Engineer: The target is the regulatory protein RecX from Candidatus Roizmanbacteria.

Target sequence: MAKFTFYDYIRSRLDRFLLRRPRSEFEIRHYLRGKLIRKNIVDKDKQEAIIADLVKEVQDLGSIDDEKFAQWWVDERTYFKPRGKKALQFELYRKGIPKDIIDETITAANIDEKALILQLIAKKHFTDFNQKVIQFLLRKGFSYQNIKKAIEEWEKKR

Starting antibody Fv: VH: QVQLVQSGAEVRKPGASVTVSCKTSGYTFTSYGIVWVRQAPGQGLEWMGVIYPDDGDTYFAQKFKGRVTLTRDTSTSTVFMELSSLRSDDTAIYYCARDPDFDLDSINEEPFDFWGQGTLVTVSS VL: DIVMTQSPLSLPVTPGEAASISCRSSQSLEFGDGLAALDWYLQKPGQSPQLLIYLASNRATGVPHRFSGSGSGTEFTLKISRVEAEDVGVYYCMQMGPLHTFGQGTKVEIK

A model of the two together, with the target as the first chain:
Amino acid sequence: MAKFTFYDYIRSRLDRFLLRRPRSEFEIRHYLRGKLIRKNIVDKDKQEAIIADLVKEVQDLGSIDDEKFAQWWVDERTYFKPRGKKALQFELYRKGIPKDIIDETITAANIDEKALILQLIAKKHFTDFNQKVIQFLLRKGFSYQNIKKAIEEWEKKR
Amino acid sequence: QVQLVQSGAEVRKPGASVTVSCKTSGYTFTSYGIVWVRQAPGQGLEWMGVIYPDDGDTYFAQKFKGRVTLTRDTSTSTVFMELSSLRSDDTAIYYCARDPDFDLDSINEEPFDFWGQGTLVTVSS
Amino acid sequence: DIVMTQSPLSLPVTPGEAASISCRSSQSLEFGDGLAALDWYLQKPGQSPQLLIYLASNRATGVPHRFSGSGSGTEFTLKISRVEAEDVGVYYCMQMGPLHTFGQGTKVEIK
């Protein structure tokens, strides 16, 4: 029986990290660097060599896919935590997703901000589209154009 | 009334360790990350790392090479930054600041919206 | 690593004068059309830093309208239309990618 190596330990931790949810390449690389640091591997060149080997291994298995991560992120947030396109774009950027993938994902999702705003207004039980509500929606990343369209539709149905 | 209140100034010798606390109030502690930034005398701001108090996950700038440990105590809403193997160039003011946690849907377009008052750590031989 | 370069590093101004501070990044900070992950902070003498501008052009809560931010891609500018005595301090840009990086700072002083 071969001894359990340090590499095998880190790989096992990575496998558990990947099982919990989809991860971006940035998240994976940063997770690995954190694990190396906790194990007192602080030499930069050694860190990068180990990370590169582990990343290539899981890439070859198809476990790193920023396009699929971005799609999952947008779908998850749209269904459970409605927000505007600007917020989704920024969140993906903060997860290290390249701009071209962000652009493709947002376009393909065909997000109906007006519909999401109306759902959020109903869920929050807002009774008026006052300035406070508009600022709340802007902070959620909705465009002002779509906020105006939502106001118009909401007033027609009152 | 979000507040971040840091522990007092520290003096240490090279090779020692120091711990700076950041006590939070006025918001749900586990809904935001706490970042650490330092500033050496006459120098600019330097981002050190972040802790997410919900699960205790941490991320660090590469420069600190495992010398920084971030922990939290959810019962007191407090984050602790320990810097070990101190060197004279670690003399700086250390700040904590609040940052959104996107994994927990803490949506806020304004990052680093509240800062602690700063803690001077002096390392002298 | 995204390197942030500010200019000038020192900016003496006369009260009432306009001020302009540049920030350049080694990589594009664009995350959407007209959207860039670049913040501006002011550290007044003896104080903690405070947010002025986020996402290149949005004024933070409570920030006077004399402060404005612009730019895209790799080039960004903070303008103060009419500098007041309370605007003295060091101004920092910071890129808001996955790991953040500050510029060197621009010290604004009343001459």

Analyst: All structures and outcomes here are computed predictions, and none has been confirmed by experiment.

Engineer: Numbering each chain sequentially, light-chain Ala37 in CDR-L1 rests against the target's Phe90 and Tyr93. What does A37V do?

Analyst: Predicted binding is much weaker, so the starting design remains the template, the best so far. The variant has no reliable bound pose. Valine's extra methyl groups may not fit beside the aromatic rings.

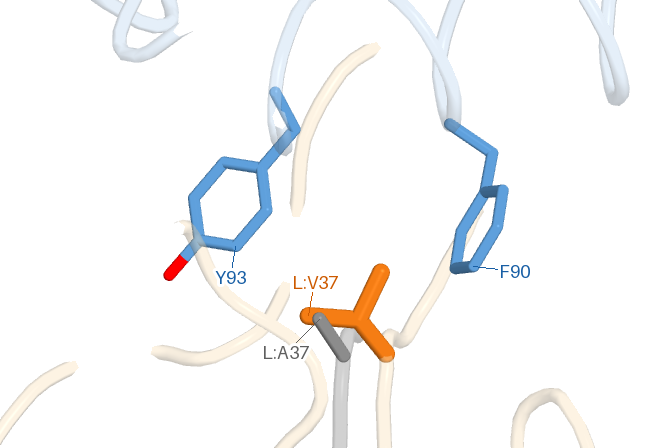
Light-chain A37V beside target Phe90 and Tyr93, with the old side chain gray, the new one orange and target residues blue. Throughout, dashed lines are the polar contacts of just the one model drawn; only those that persist from model to model count as bonds in the text.

Engineer: Heavy-chain Asp105 in CDR-H3 touches the target's Lys81 and forms a salt bridge with its Arg83. What about D105E?

Analyst: Predicted binding is essentially unchanged, and the template stays. Glutamate keeps the Lys81 contact but loses the bridge, which suggests that this pairing contributes little here.

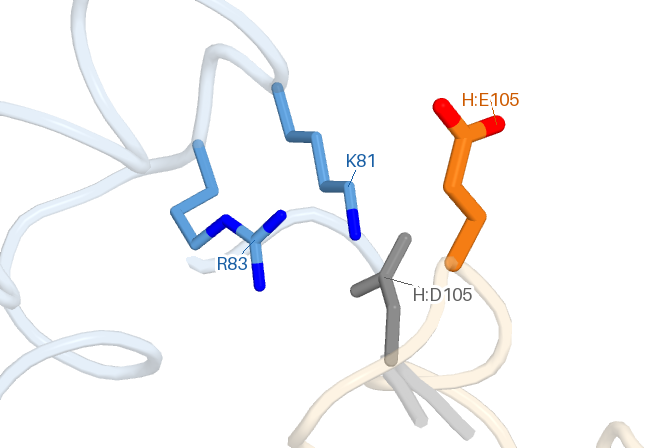
Heavy-chain D105E with target Lys81 and Arg83.

Engineer: Light-chain Gly97 in CDR-L3 only grazes the target's Tyr93 and Arg94. How does G97R fare?

Analyst: It is expected to be a far weaker binder and is dropped. No dependable pose emerges. Arginine may be too bulky here, or the loop may need glycine's backbone freedom.

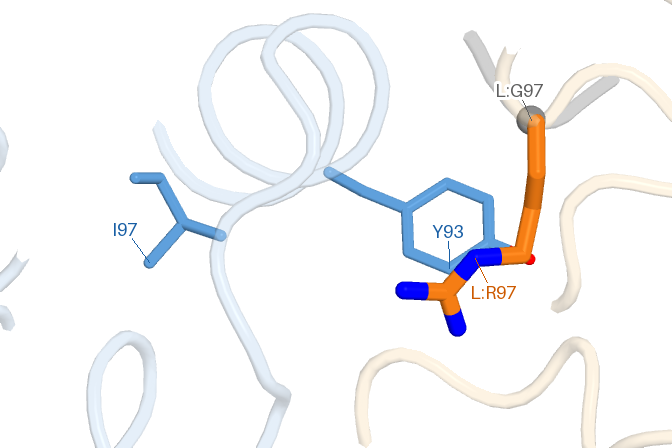
Light-chain G97R, laid onto the template's pose, with target Tyr93 and Ile97.

Engineer: In the same loop, light-chain His100 lies against the target's Arg94. And H100R?

Analyst: The modelled interface improves, and this variant becomes the template. The new arginine sits near Arg94, a normally unfavorable pairing of like charges. Elsewhere, heavy-chain Asp103 is no longer close to the target's similarly charged Glu27, and heavy-chain Phe102 leaves target Trp73. CDR-H3 may be settling differently, but the contacts don't really explain the gain.

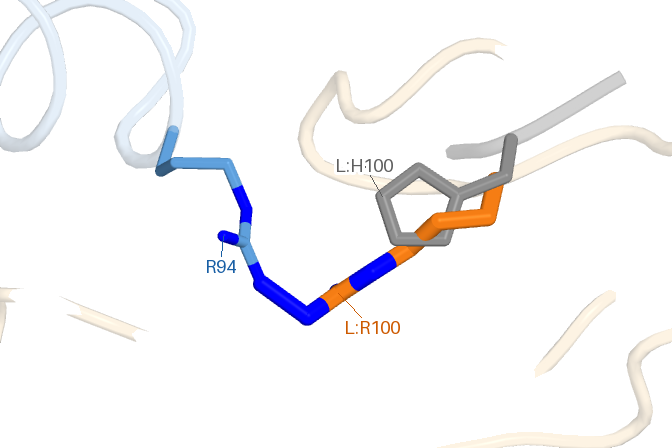
Light-chain H100R with target Arg94.

Engineer: Light-chain Phe31 in CDR-L1 nestles against the target's Gln89, Phe90 and Tyr93. What happens with F31L?

Analyst: Predicted binding is sharply reduced, so phenylalanine stays. Leucine reaches both aromatic residues but not Gln89, which hydrogen-bonds to light-chain Asp33 instead. Light-chain Met96 also loses its backbone hydrogen bond to target Arg94. A flat ring probably fits this patch more fully.

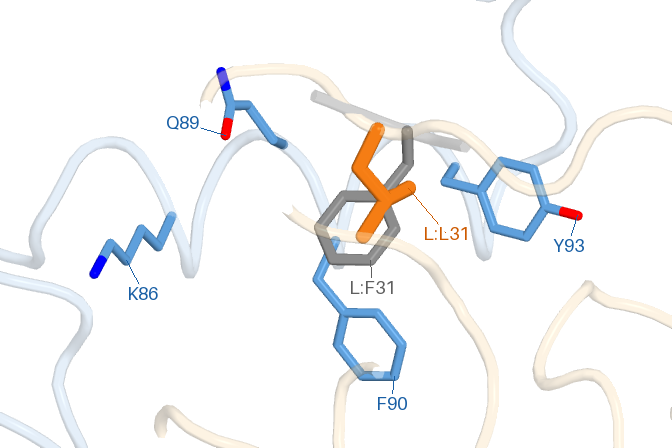
Light-chain F31L with target Lys86, Gln89, Phe90 and Tyr93.

Engineer: Heavy-chain Asp101 in CDR-H3 has a salt bridge to the target's Arg94. What comes of D101P?

Analyst: Predicted binding is stronger, and the substitution joins light-chain H100R in the template. Proline gives up the bridge and only brushes target Arg139. Elsewhere in the heavy chain, Tyr59 gains a hydrogen bond to target Lys95, Phe102 meets target Gly141, and the Leu104 backbone bonds to target Lys140. Proline restricts the backbone, so it may hold the loop in a shape that suits this surface.

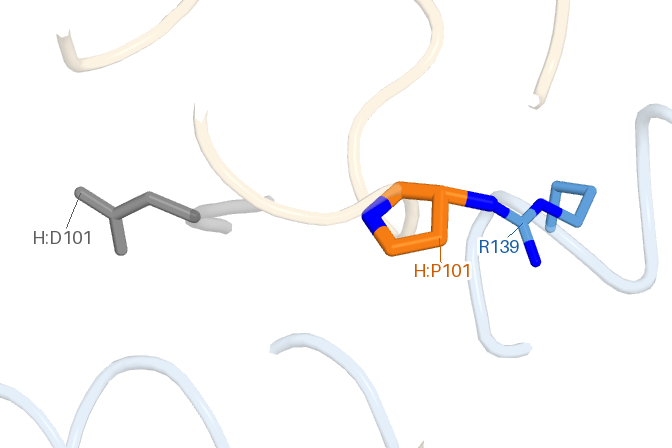
Heavy-chain D101P with target Arg139, the old binder laid onto the new pose.

Engineer: Light-chain Pro98 in CDR-L3 sits against the target's Phe26 and Arg94. What about P98I?

Analyst: The modelled interface deteriorates badly, and the template is kept. Isoleucine retains both contacts and adds target Lys95, but heavy-chain Tyr59 loses its hold on Phe26 and Lys95. The bulkier residue may displace its neighbors, or the loop may depend on proline's rigidity.

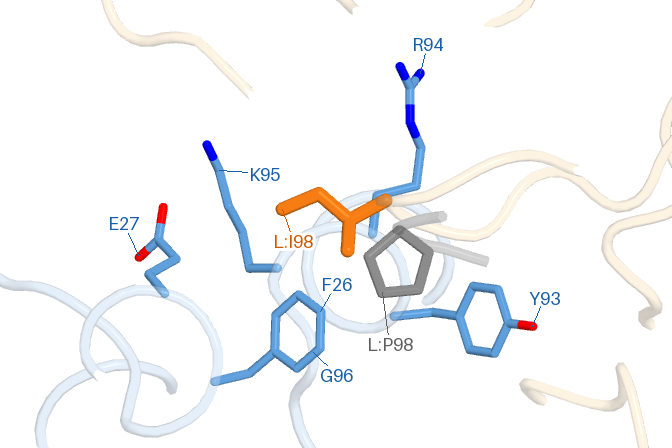
Light-chain P98I with target Phe26, Arg94 and Lys95.

Engineer: Back at light-chain Phe31, against the target's Gln89, Phe90 and Tyr93, what does F31T give?

Analyst: This variant is expected to be a much weaker binder and is set aside. Threonine touches all three, but the backbone hydrogen bonds from light-chain Met96 to target Arg94 and heavy-chain Pro111 to target Arg139 disappear. Like leucine, it probably cannot replace the ring's broad surface.

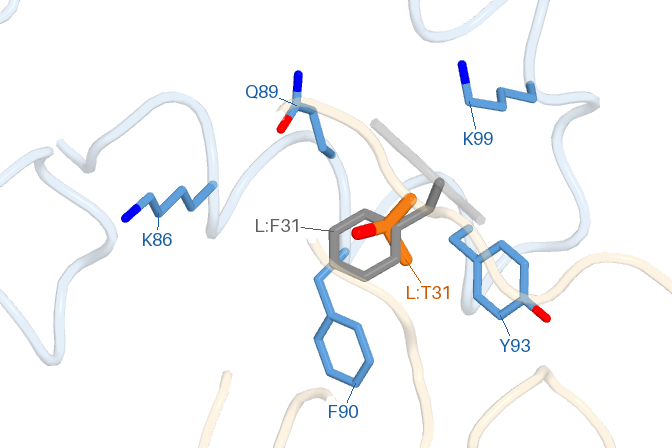
Light-chain F31T with target Gln89, Phe90 and Tyr93.

Engineer: Heavy-chain Leu104 in CDR-H3 contacts the target's Phe136 and Arg139, and its backbone bonds to target Lys140. And L104V?

Analyst: Predicted binding is about the same, so leucine remains. The shorter valine keeps Phe136 and the hydrogen bond while losing Arg139, a contact that seems dispensable.

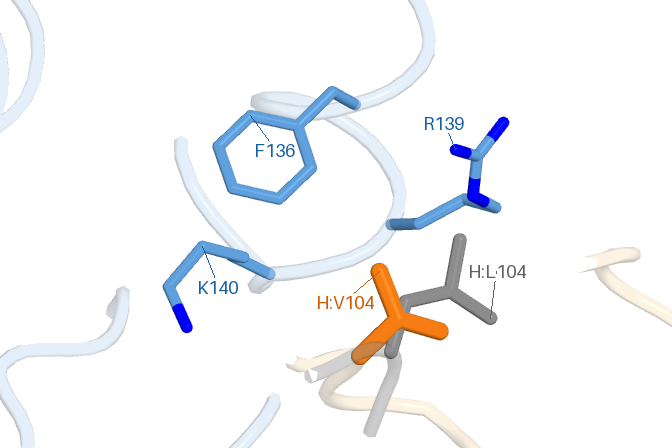
Heavy-chain L104V with target Phe136, Arg139 and Lys140.

Engineer: Heavy-chain Pro100, also in CDR-H3, has no consistent contact with the target. Does P100A matter?

Analyst: Predicted binding is greatly reduced, and proline is retained. Alanine just reaches target Arg94, while the heavy chain loses Tyr59's bond to Lys95, Phe102's contact with Gly141 and Asp103's salt bridge to Arg83. This proline probably positions the loop for other residues to make contact.

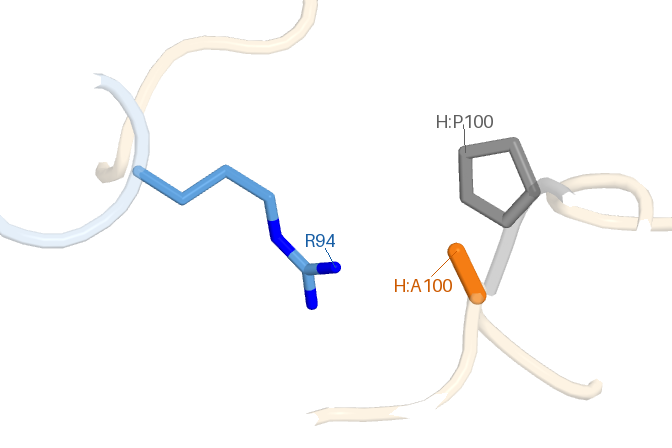
Heavy-chain P100A with target Arg94.

Engineer: Its neighbor, heavy-chain Pro101, lightly touches the target's Arg139. What does P101E do?

Analyst: Predicted binding is weaker, leaving the template as it is. Glutamate skims the target's Phe90 and Arg94 without forming a salt bridge. Heavy-chain Ile107 leaves target Val133, and the Tyr59 and Pro111 hydrogen bonds go. With both acidic residues trailing proline, loop shape seems to count for more than charge here.

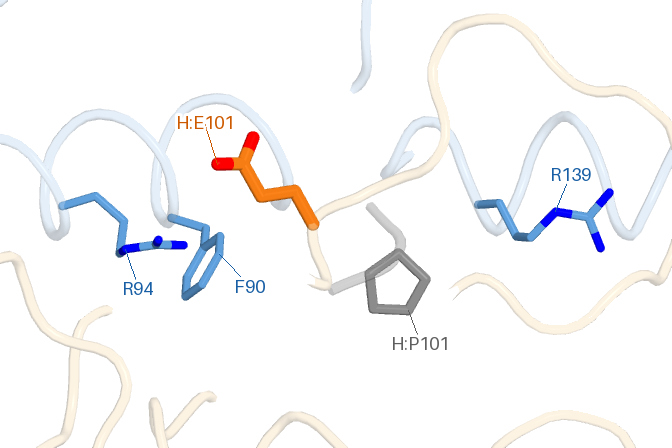
Heavy-chain P101E with target Phe90, Arg94 and Arg139.

Engineer: Light-chain Phe31 still meets the target's Gln89, Phe90 and Tyr93. How does F31L fare now that the template carries heavy-chain D101P?

Analyst: The modelled interface again deteriorates severely, and the variant is dropped. Leucine once more cedes Gln89 to light-chain Asp33, and heavy-chain contacts with target Lys95, Arg139 and Gly141 are lost. The preference for the ring appears to hold in both backgrounds.

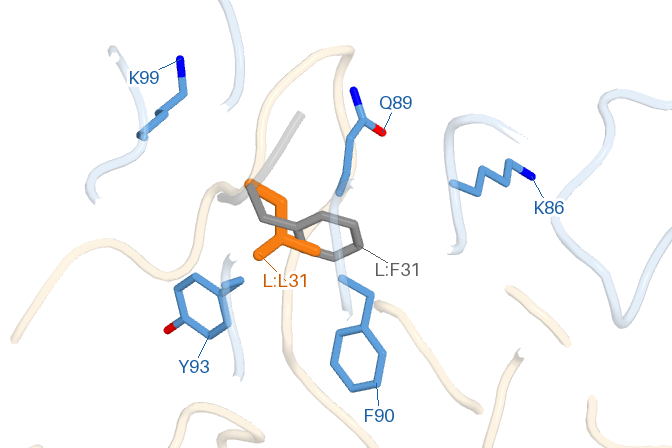
Light-chain F31L with target Gln89, Phe90, Tyr93 and Lys99.

Engineer: Light-chain Gly32 in CDR-L1 has glancing contacts with the target's Gln89, Lys99 and Asp103. What about G32S?

Analyst: Predicted binding is far weaker, so glycine stays. Serine hydrogen-bonds to target Asp103, and heavy-chain Asp105 gains a salt bridge to target Lys140, but heavy-chain contacts with Lys95, Arg139 and Gly141 drop away. Even a small side chain may distort this loop and shift the whole antibody.

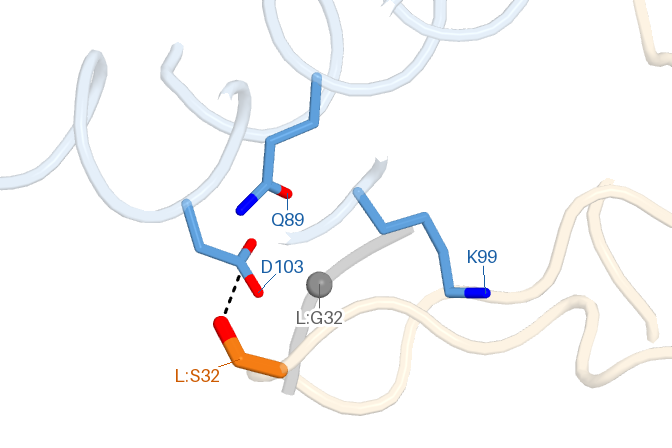
Light-chain G32S with target Gln89, Lys99 and Asp103.

Engineer: In that loop, light-chain Leu29 scarcely reaches the target's Tyr93. And L29F?

Analyst: It is expected to be a much weaker binder and is not carried forward. Phenylalanine does settle against Tyr93, but heavy-chain Tyr59, Lys65 and Phe102 lose contacts with target Lys95, His30 and Gly141, respectively. The added bulk may tilt the antibody, costing more than it gains.

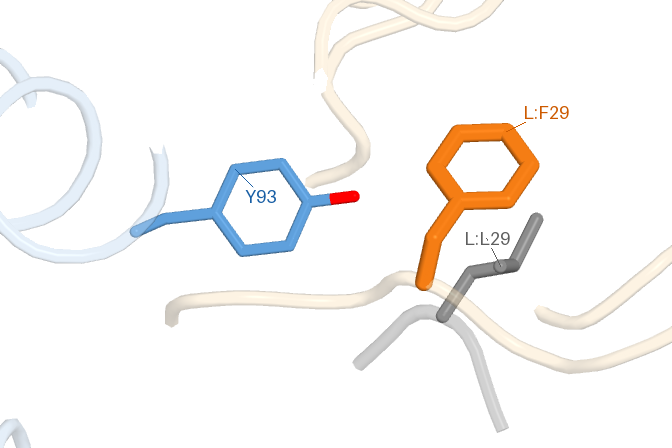
Light-chain L29F with target Tyr93.

Engineer: Heavy-chain Asp103 in CDR-H3 forms a salt bridge with the target's Arg83 but lies near its acidic Glu91. What does D103Q change?

Analyst: Predicted binding is effectively unchanged, and the template stands. Glutamine only grazes target Arg139. Some neighboring CDR-H3 contacts go, while the light-chain Gly97 backbone gains a hydrogen bond to target Arg94. Removing the charge ends both an attraction and a repulsion, which may roughly cancel.

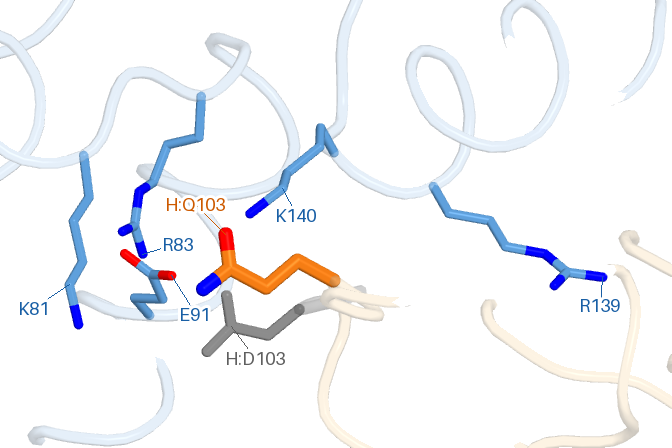
Heavy-chain D103Q with target Arg83, Glu91 and Arg139.

Engineer: Returning to heavy-chain Leu104, with its contacts to the target's Phe136, Arg139 and Lys140, what about L104I?

Analyst: The modelled interface holds about level, so leucine is kept. Isoleucine retains only Arg139. Together with valine, this suggests that no single contact here is essential.

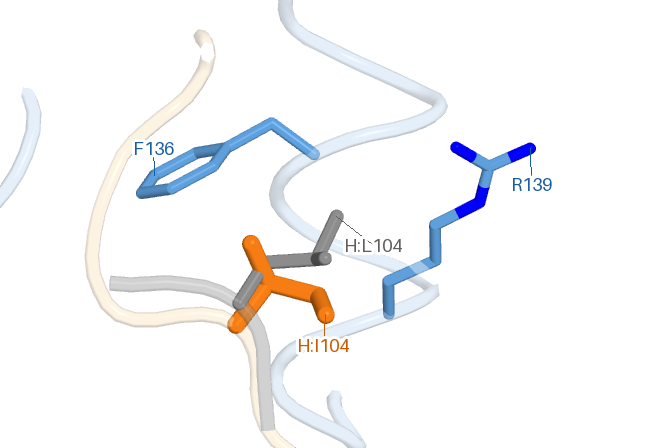
Heavy-chain L104I with target Phe136 and Arg139.

Engineer: Which design is best overall?

Analyst: The one with heavy-chain D101P/light-chain H100R. Its predicted binding is much stronger than the starting design's, and its interface is modelled with confidence.

Final sequence: VH: QVQLVQSGAEVRKPGASVTVSCKTSGYTFTSYGIVWVRQAPGQGLEWMGVIYPDDGDTYFAQKFKGRVTLTRDTSTSTVFMELSSLRSDDTAIYYCARDPPFDLDSINEEPFDFWGQGTLVTVSS VL: DIVMTQSPLSLPVTPGEAASISCRSSQSLEFGDGLAALDWYLQKPGQSPQLLIYLASNRATGVPHRFSGSGSGTEFTLKISRVEAEDVGVYYCMQMGPLRTFGQGTKVEIK

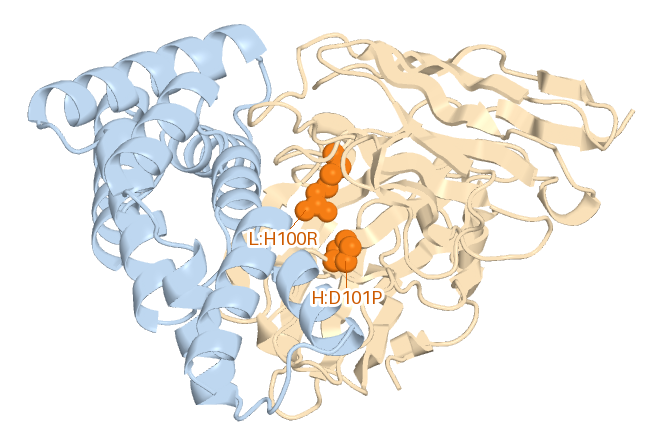
The final complex, with the target pale blue, the binder pale orange and the side chains that differ from the start as orange spheres.

Engineer: What does this target want from a binder?

Analyst: The predictions favor a close fit around the target's Gln89, Phe90, Tyr93 and Arg94. On the light chain, that means an aromatic ring at Phe31, small residues at Gly32, Ala37 and Gly97, and Leu29 and Pro98 left intact. Arginine is preferred to histidine at light-chain position 100, for unclear reasons.

On the heavy chain, they favor Pro100 and Pro101, probably to shape CDR-H3 as it reaches toward the target's Phe136, Arg139 and Lys140. Position 103 tolerates glutamine, 104 valine or isoleucine, and 105 glutamate. Heavy-chain Asp99 pairs with target Arg94, Tyr59 lies against Phe26 and His30, and Phe102 and Ile107 supply hydrophobic contacts, though none of these is varied.

The predictions argue against adding bulk to the light-chain loops, removing the loop prolines, or accepting one new contact at the expense of the wider fit.